Shaping a minibinder against a Solirubrobacter acetyltransferase

The target, a GNAT family acetyltransferase from Solirubrobacter, is shown as this sequence: MKDLALRALTGADADALTALARACDETYLEWTPKGWAVPDAPPGWANKYLRPEAWIEGAFEPSGRLVATVAFRPSDVAADVAHVGLVFTHPSRWREGIAGALLSRAEAEMVVRGFVSEILWTPDGAPAEAFYRARGWARDGRTEWHPWVGLQMVGYARDLP

The starting binder has 87 residues: MRARELIERLEGVDIESLEFLLENIDKFSPEEVRDIFIEIIRESGGVSDEFVEFLRKRVPADGDPEKALELLAFLYLMYQGIDPFER

The site includes a target loop from Asp40 to Gly44, followed by helical Trp45, Asn47 and Lys48. A second stretch runs from Glu144 to Trp148, and nearby lie Trp121, His83 and the segment from Arg73 to Val77. The binder faces this surface mainly with helix 4, helix 5 and its C-terminal loop.

All structures and binding outcomes here are computed predictions, with no affinity measurements behind them. Each step makes one substitution in the parent, the best binder so far, and is judged against it.

Problem 1. What does Leu75→Gly, in binder helix 5, do?

Solution. The modelled interaction gets weaker. Leucine rests against the target's Pro42 and Trp148, whereas glycine only grazes Trp148. Binder Phe54 and Arg58 gain contact with that tryptophan, but apparently cannot make up for the missing nonpolar side chain and for contacts lost by binder Met78, Asp83 and Phe85.

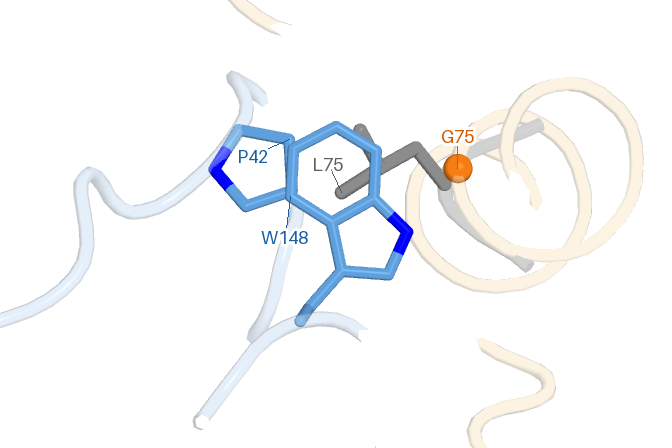
Leu75→Gly is shown beside target Pro42 and Trp148, with the old side chain gray, the new residue orange and the target's residues blue. Dashes in these pictures mark polar contacts in a single prediction; a bond that most other predictions lack is treated as absent in the text.

Problem 2. How does Leu75→Asn fare at the same position?

Solution. The modelled interaction gets much weaker. The binder can no longer be placed reliably, so there are no new contacts to read. Asparagine is close to leucine in size, but its polar amide is probably a poor match for the rings of target Pro42 and Trp148.

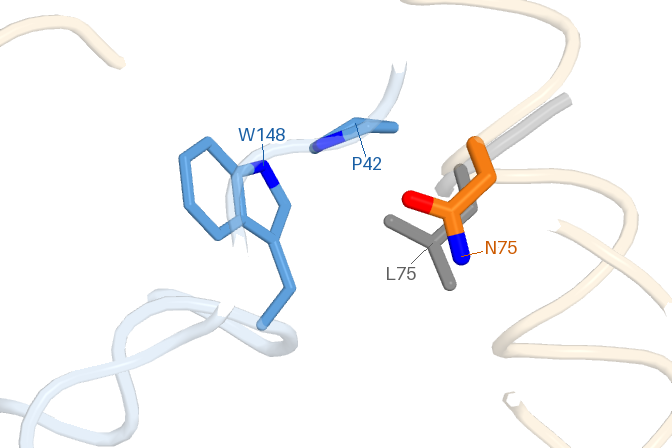
Leu75→Asn is shown with target Pro42 and Trp148.

Problem 3. What follows from Arg58→His in binder helix 4?

Solution. This strengthens the modelled interaction. Arginine only brushes the target's Asp40 and Trp148, while histidine lies against both and hydrogen bonds to Asp40. A compact polar ring seems well suited to a spot between a carboxylate and an aromatic side chain. Binder Phe54 also reaches Trp148 and binder Tyr79 gains a backbone hydrogen bond to target Asn47, although Met1, Met78 and Phe85 give up contacts. His58 is carried forward.

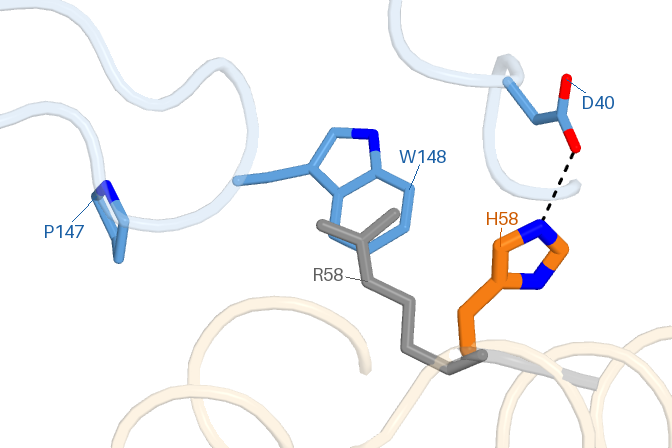
Arg58→His is shown with target Asp40, Pro147 and Trp148.

Problem 4. Also in helix 4, what is the effect of Phe54→Leu?

Solution. A much weaker modelled interaction results, with no dependable placement of the binder. The parent's phenylalanine covers the target's Ala41, Pro42 and Pro43 and also meets Asp40 and Trp148. Leucine is nonpolar too, but presumably lacks the broad, flat face needed to span them.

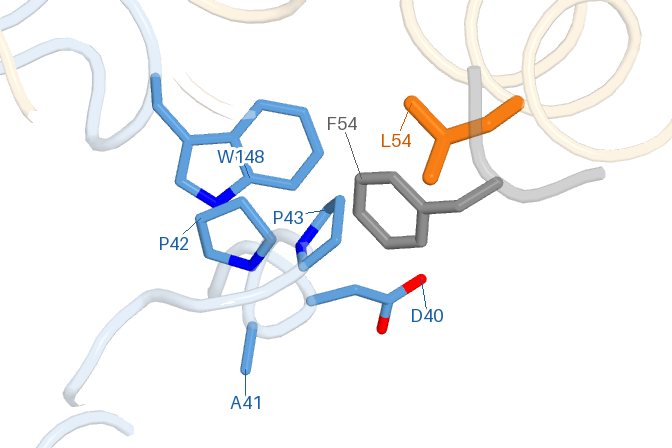
Phe54→Leu is shown with target Asp40 through Pro43 and Trp148.

Problem 5. What happens with Phe74→Leu in binder helix 5?

Solution. The modelled interaction weakens. Phenylalanine touches the target's His146 and Pro147, and leucine keeps only Pro147. Losing the contact with the histidine ring is the likely cost, despite new backbone hydrogen bonds from binder Met1 and Pro84 to target Glu144 and Trp121, respectively.

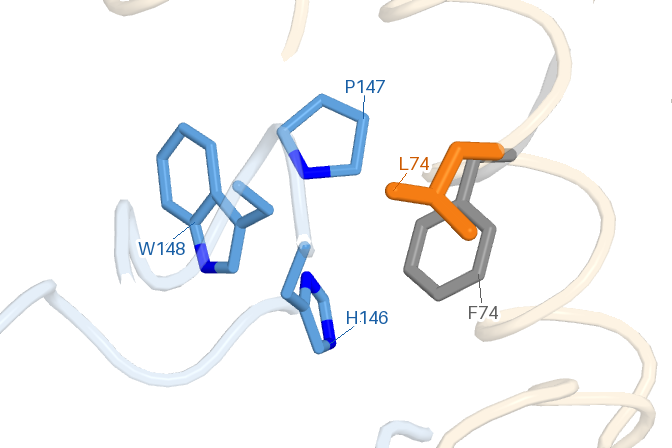
Phe74→Leu is shown with target His146, Pro147 and Trp148.

Problem 6. How does the binder's C-terminal loop respond to Glu86→Asp?

Solution. The modelled interaction gets stronger. Glutamate forms a salt bridge with the target's Arg73 and touches its His83. Aspartate keeps the bridge and adds hydrogen bonds to target Ser75 and the backbone of Asp76. The shorter side chain appears to seat its carboxylate among these donors well enough to offset the nearby negative charge of Asp76. Asp86 joins His58 in the parent.

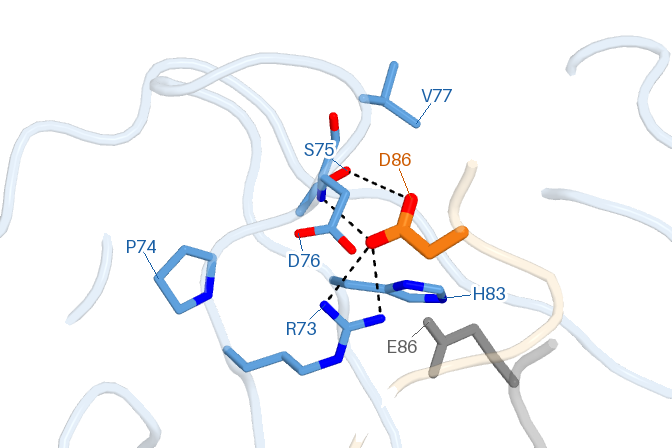
Glu86→Asp is shown with target Arg73 through Val77 and His83, the old binder laid onto the new pose.

Problem 7. What comes of Leu71→Trp in binder helix 5?

Solution. Here the modelled interaction is weaker. Tryptophan meets the same target residues as leucine, Pro147 and Trp148. Around it, binder Phe54 and His58 lose Trp148 and Phe74 loses target His146, while Met78 and Phe85 gain contacts. The larger ring may displace its neighbours without finding a new partner of its own.

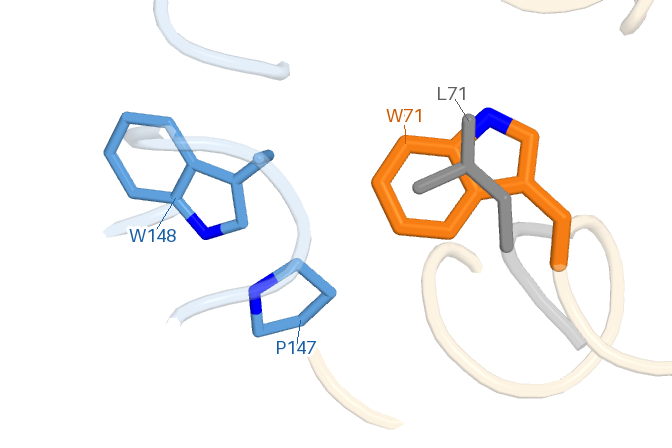
Leu71→Trp is shown with target Pro147 and Trp148.

Problem 8. Returning to position 74, what does Phe74→Met do?

Solution. It weakens the modelled interaction. Like leucine, methionine retains target Pro147 but misses His146. Binder Phe54 and His58 also let go of target Trp148, though Met78 picks it up. Two nonaromatic replacements losing the same partner suggest that the ring is what reaches His146.

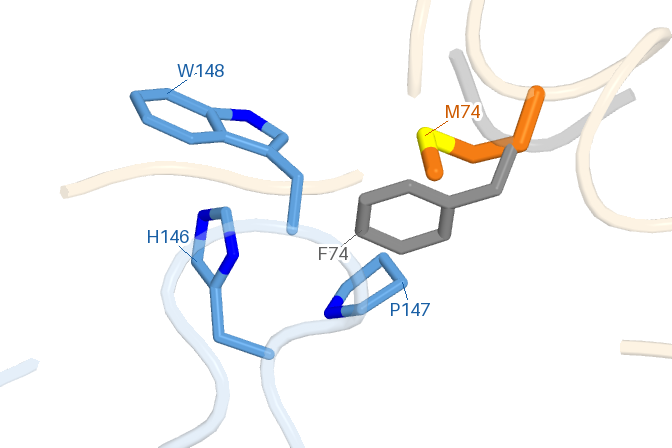
Phe74→Met is shown with target His146, Pro147 and Trp148.

Problem 9. What is the result of Phe85→Asn in the binder's C-terminal loop?

Solution. The modelled interaction becomes far weaker. Phenylalanine sits against the target's Trp121, Glu144, Trp145 and His146, and asparagine retains only Trp121. A small polar side chain probably leaves much of this ring-rich surface uncovered.

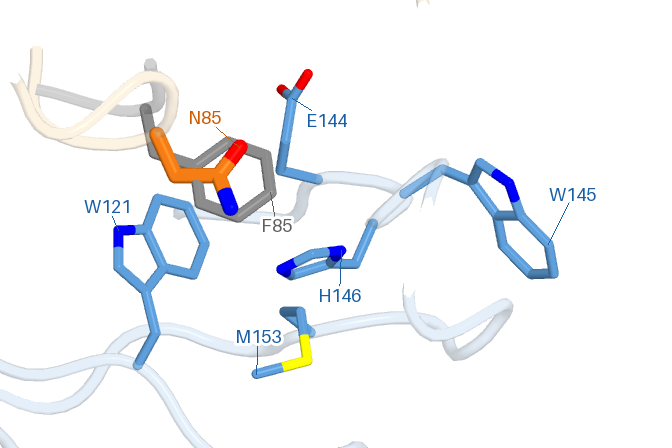
Phe85→Asn is shown with target Trp121, Glu144, Trp145, His146 and Met153.

Problem 10. Back in helix 5, how does Leu75→Val compare?

Solution. The modelled interaction weakens sharply. Valine still touches target Pro42 and Trp148, so its own contacts do not explain the drop. Elsewhere, binder His58, Tyr79 and Asp83 lose contacts while Val59, Phe74 and Met78 gain them. Valine is shorter and branches next to the backbone, which helices tolerate less well. Since it fares worse than even glycine, shape may matter here as much as nonpolar character.

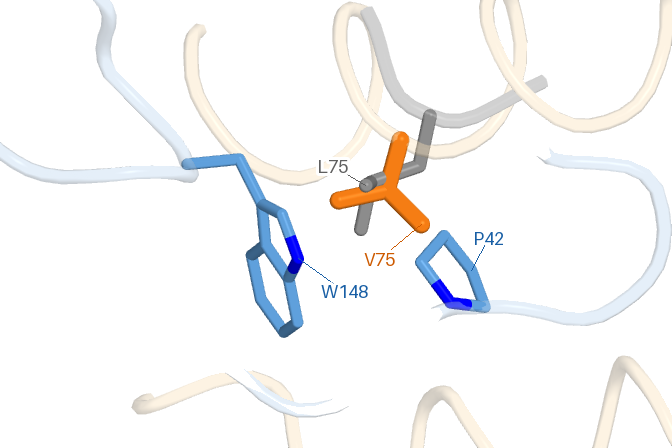
Leu75→Val is shown with target Pro42 and Trp148.

Problem 11. Further along helix 5, what does Met78→Arg bring?

Solution. It makes the modelled interaction much weaker. Arginine preserves methionine's contact with target Trp45 and adds a hydrogen bond to that residue's backbone. However, it also brings a positive charge close to target Lys48, and that repulsion plausibly outweighs the new bond.

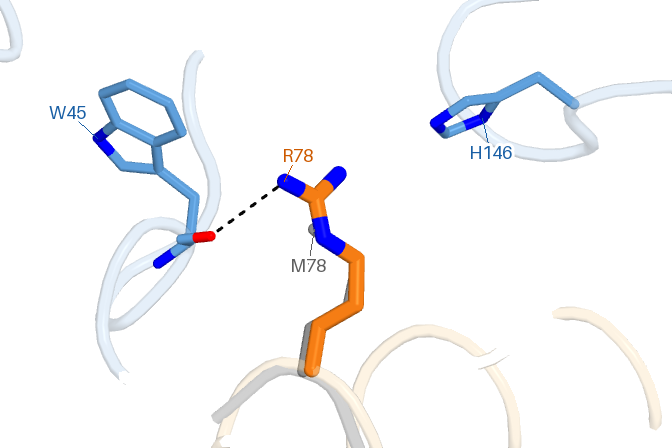
Met78→Arg is shown with target Trp45 and His146.

Problem 12. In helix 4, what is the outcome of Phe54→His?

Solution. The modelled interaction is far weaker. Histidine touches the target's Asp40, Pro42 and Pro43 but loses Ala41 and Trp148, and binder His58 loses Trp148 as well. A new salt bridge from binder Lys57 to target Asp40 does not compensate. This ring is probably too small and polar for the proline-rich surface.

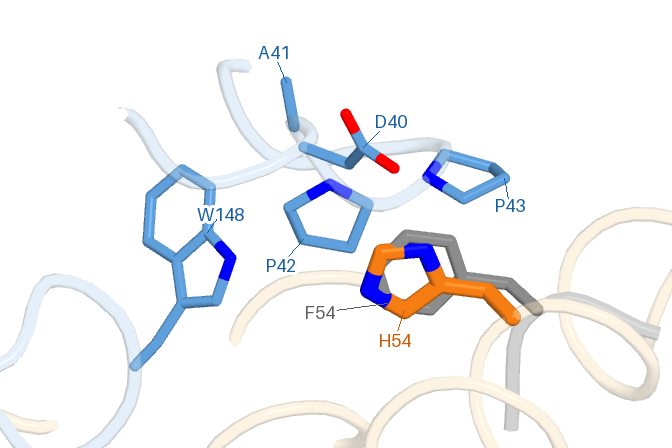
Phe54→His is shown with target Asp40 through Pro43 and Trp148.

Problem 13. What changes with Tyr79→Asp in binder helix 5?

Solution. The modelled interaction gets weaker. Both residues make the same backbone hydrogen bond to target Asn47, so the contacts leave this result unexplained. Aspartate's low preference for helices is one possible cause.

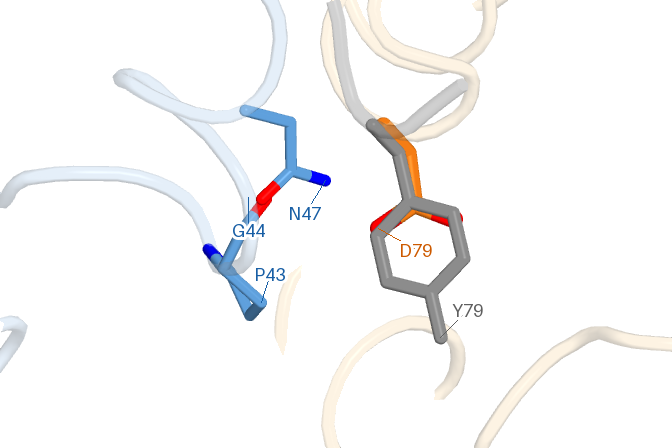
Tyr79→Asp is shown with target Pro43, Gly44 and Asn47.

Problem 14. In the binder's C-terminal loop, how does Asp83→Leu fare?

Solution. A large drop in modelled interaction strength follows. Aspartate forms salt bridges with the target's Lys48 and Arg73, whereas leucine makes only a backbone hydrogen bond to Lys48. The binder shifts, and its Phe85 loses target Trp145. New links from binder Asp86 to target Tyr49 and from binder Arg87 to target Asp25 do not restore the balance. The acid likely helps hold the loop against this positive patch.

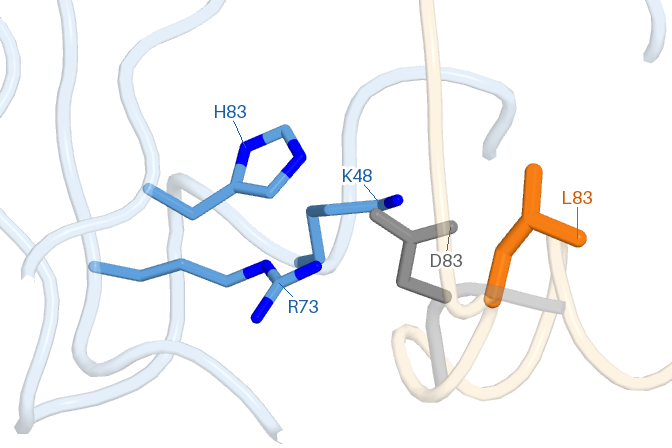
Asp83→Leu is shown with target Lys48, Arg73 and His83.

Problem 15. What does Phe54→Trp do in helix 4?

Solution. The modelled interaction stays about the same. Tryptophan covers the target loop from Asp40 to Pro43 and hydrogen bonds to the backbone of Ala41. In exchange, both it and binder His58 lose target Trp148, and other nearby contacts rearrange. Gains and losses seem to cancel, and the parent keeps Phe54. Set beside leucine and histidine, this suggests that the position needs a large, mostly nonpolar aromatic ring.

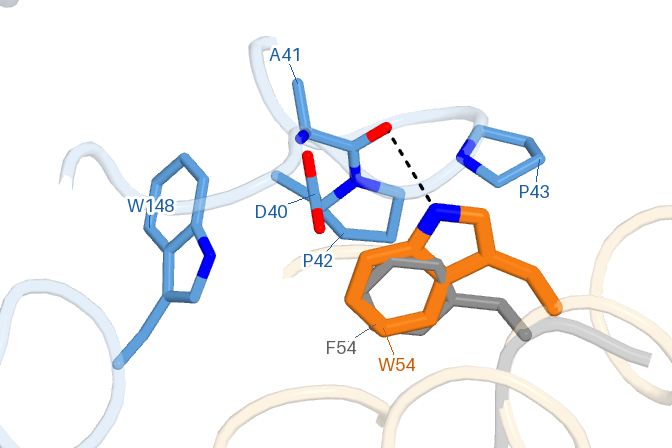
Phe54→Trp is shown with target Asp40 through Pro43 and Trp148.

Problem 16. In helix 5, what is the effect of Met78→Glu?

Solution. The modelled interaction grows stronger. Glutamate gives up methionine's contact with target Trp45 and forms a salt bridge with target Lys48. Binder Asp83 loses its own bridge to that lysine but keeps the one to target Arg73, while binder Phe85 loses target Trp145. Together with the arginine result, this points to charge as the deciding property at position 78. Glu78 is kept.

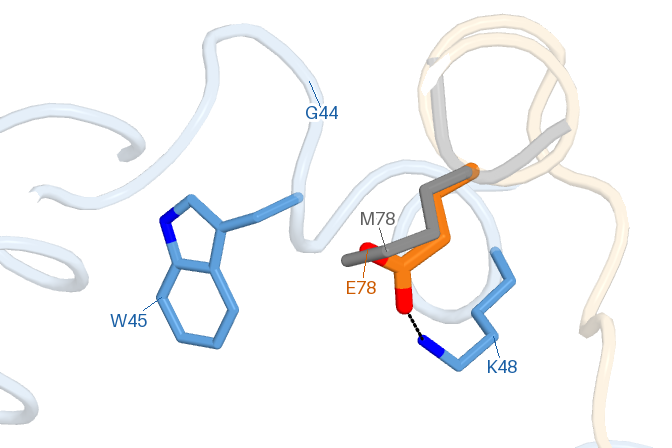
Met78→Glu is shown with target Gly44, Trp45 and Lys48.

The best design combines Arg58→His, Glu86→Asp and Met78→Glu. Its modelled interaction is much stronger than that of the starting binder, and its interface is predicted with confidence.

Its sequence is: MRARELIERLEGVDIESLEFLLENIDKFSPEEVRDIFIEIIRESGGVSDEFVEFLRKHVPADGDPEKALELLAFLYLEYQGIDPFDR

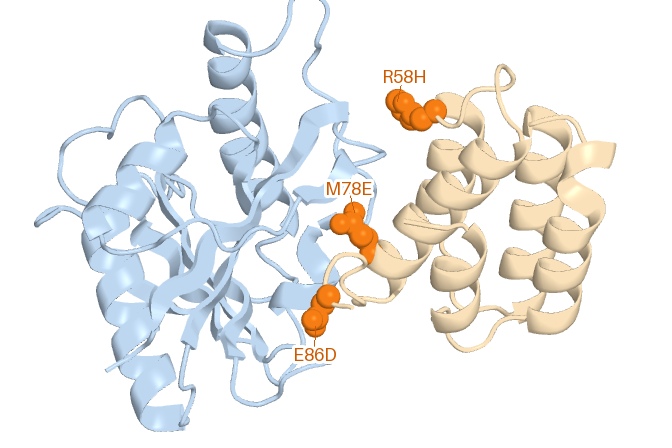
The final complex is shown with the target pale blue, the binder pale orange and the side chains that differ from the start as orange spheres.

Against this target, the predictions favor closely fitted nonpolar side chains over the prolines and aromatic rings. Binder position 54 needs phenylalanine or tryptophan across the target's Pro42 and Pro43. Leucines at 71 and 75 suit target Trp148, and phenylalanines at 74 and 85 cover target His146, with the latter also reaching Trp121. Histidine at 58 links target Asp40 and Trp148.

On the polar side, the predictions favor acids: binder Glu78 for target Lys48, binder Asp83 for target Arg73, and the short Asp86 for target Arg73, Ser75 and the backbone of Asp76. They argue against a positive charge at 78, a nonpolar residue at 83, aspartate in place of Tyr79, extra bulk at 71, and smaller or more polar replacements at 54, 74, 75 and 85.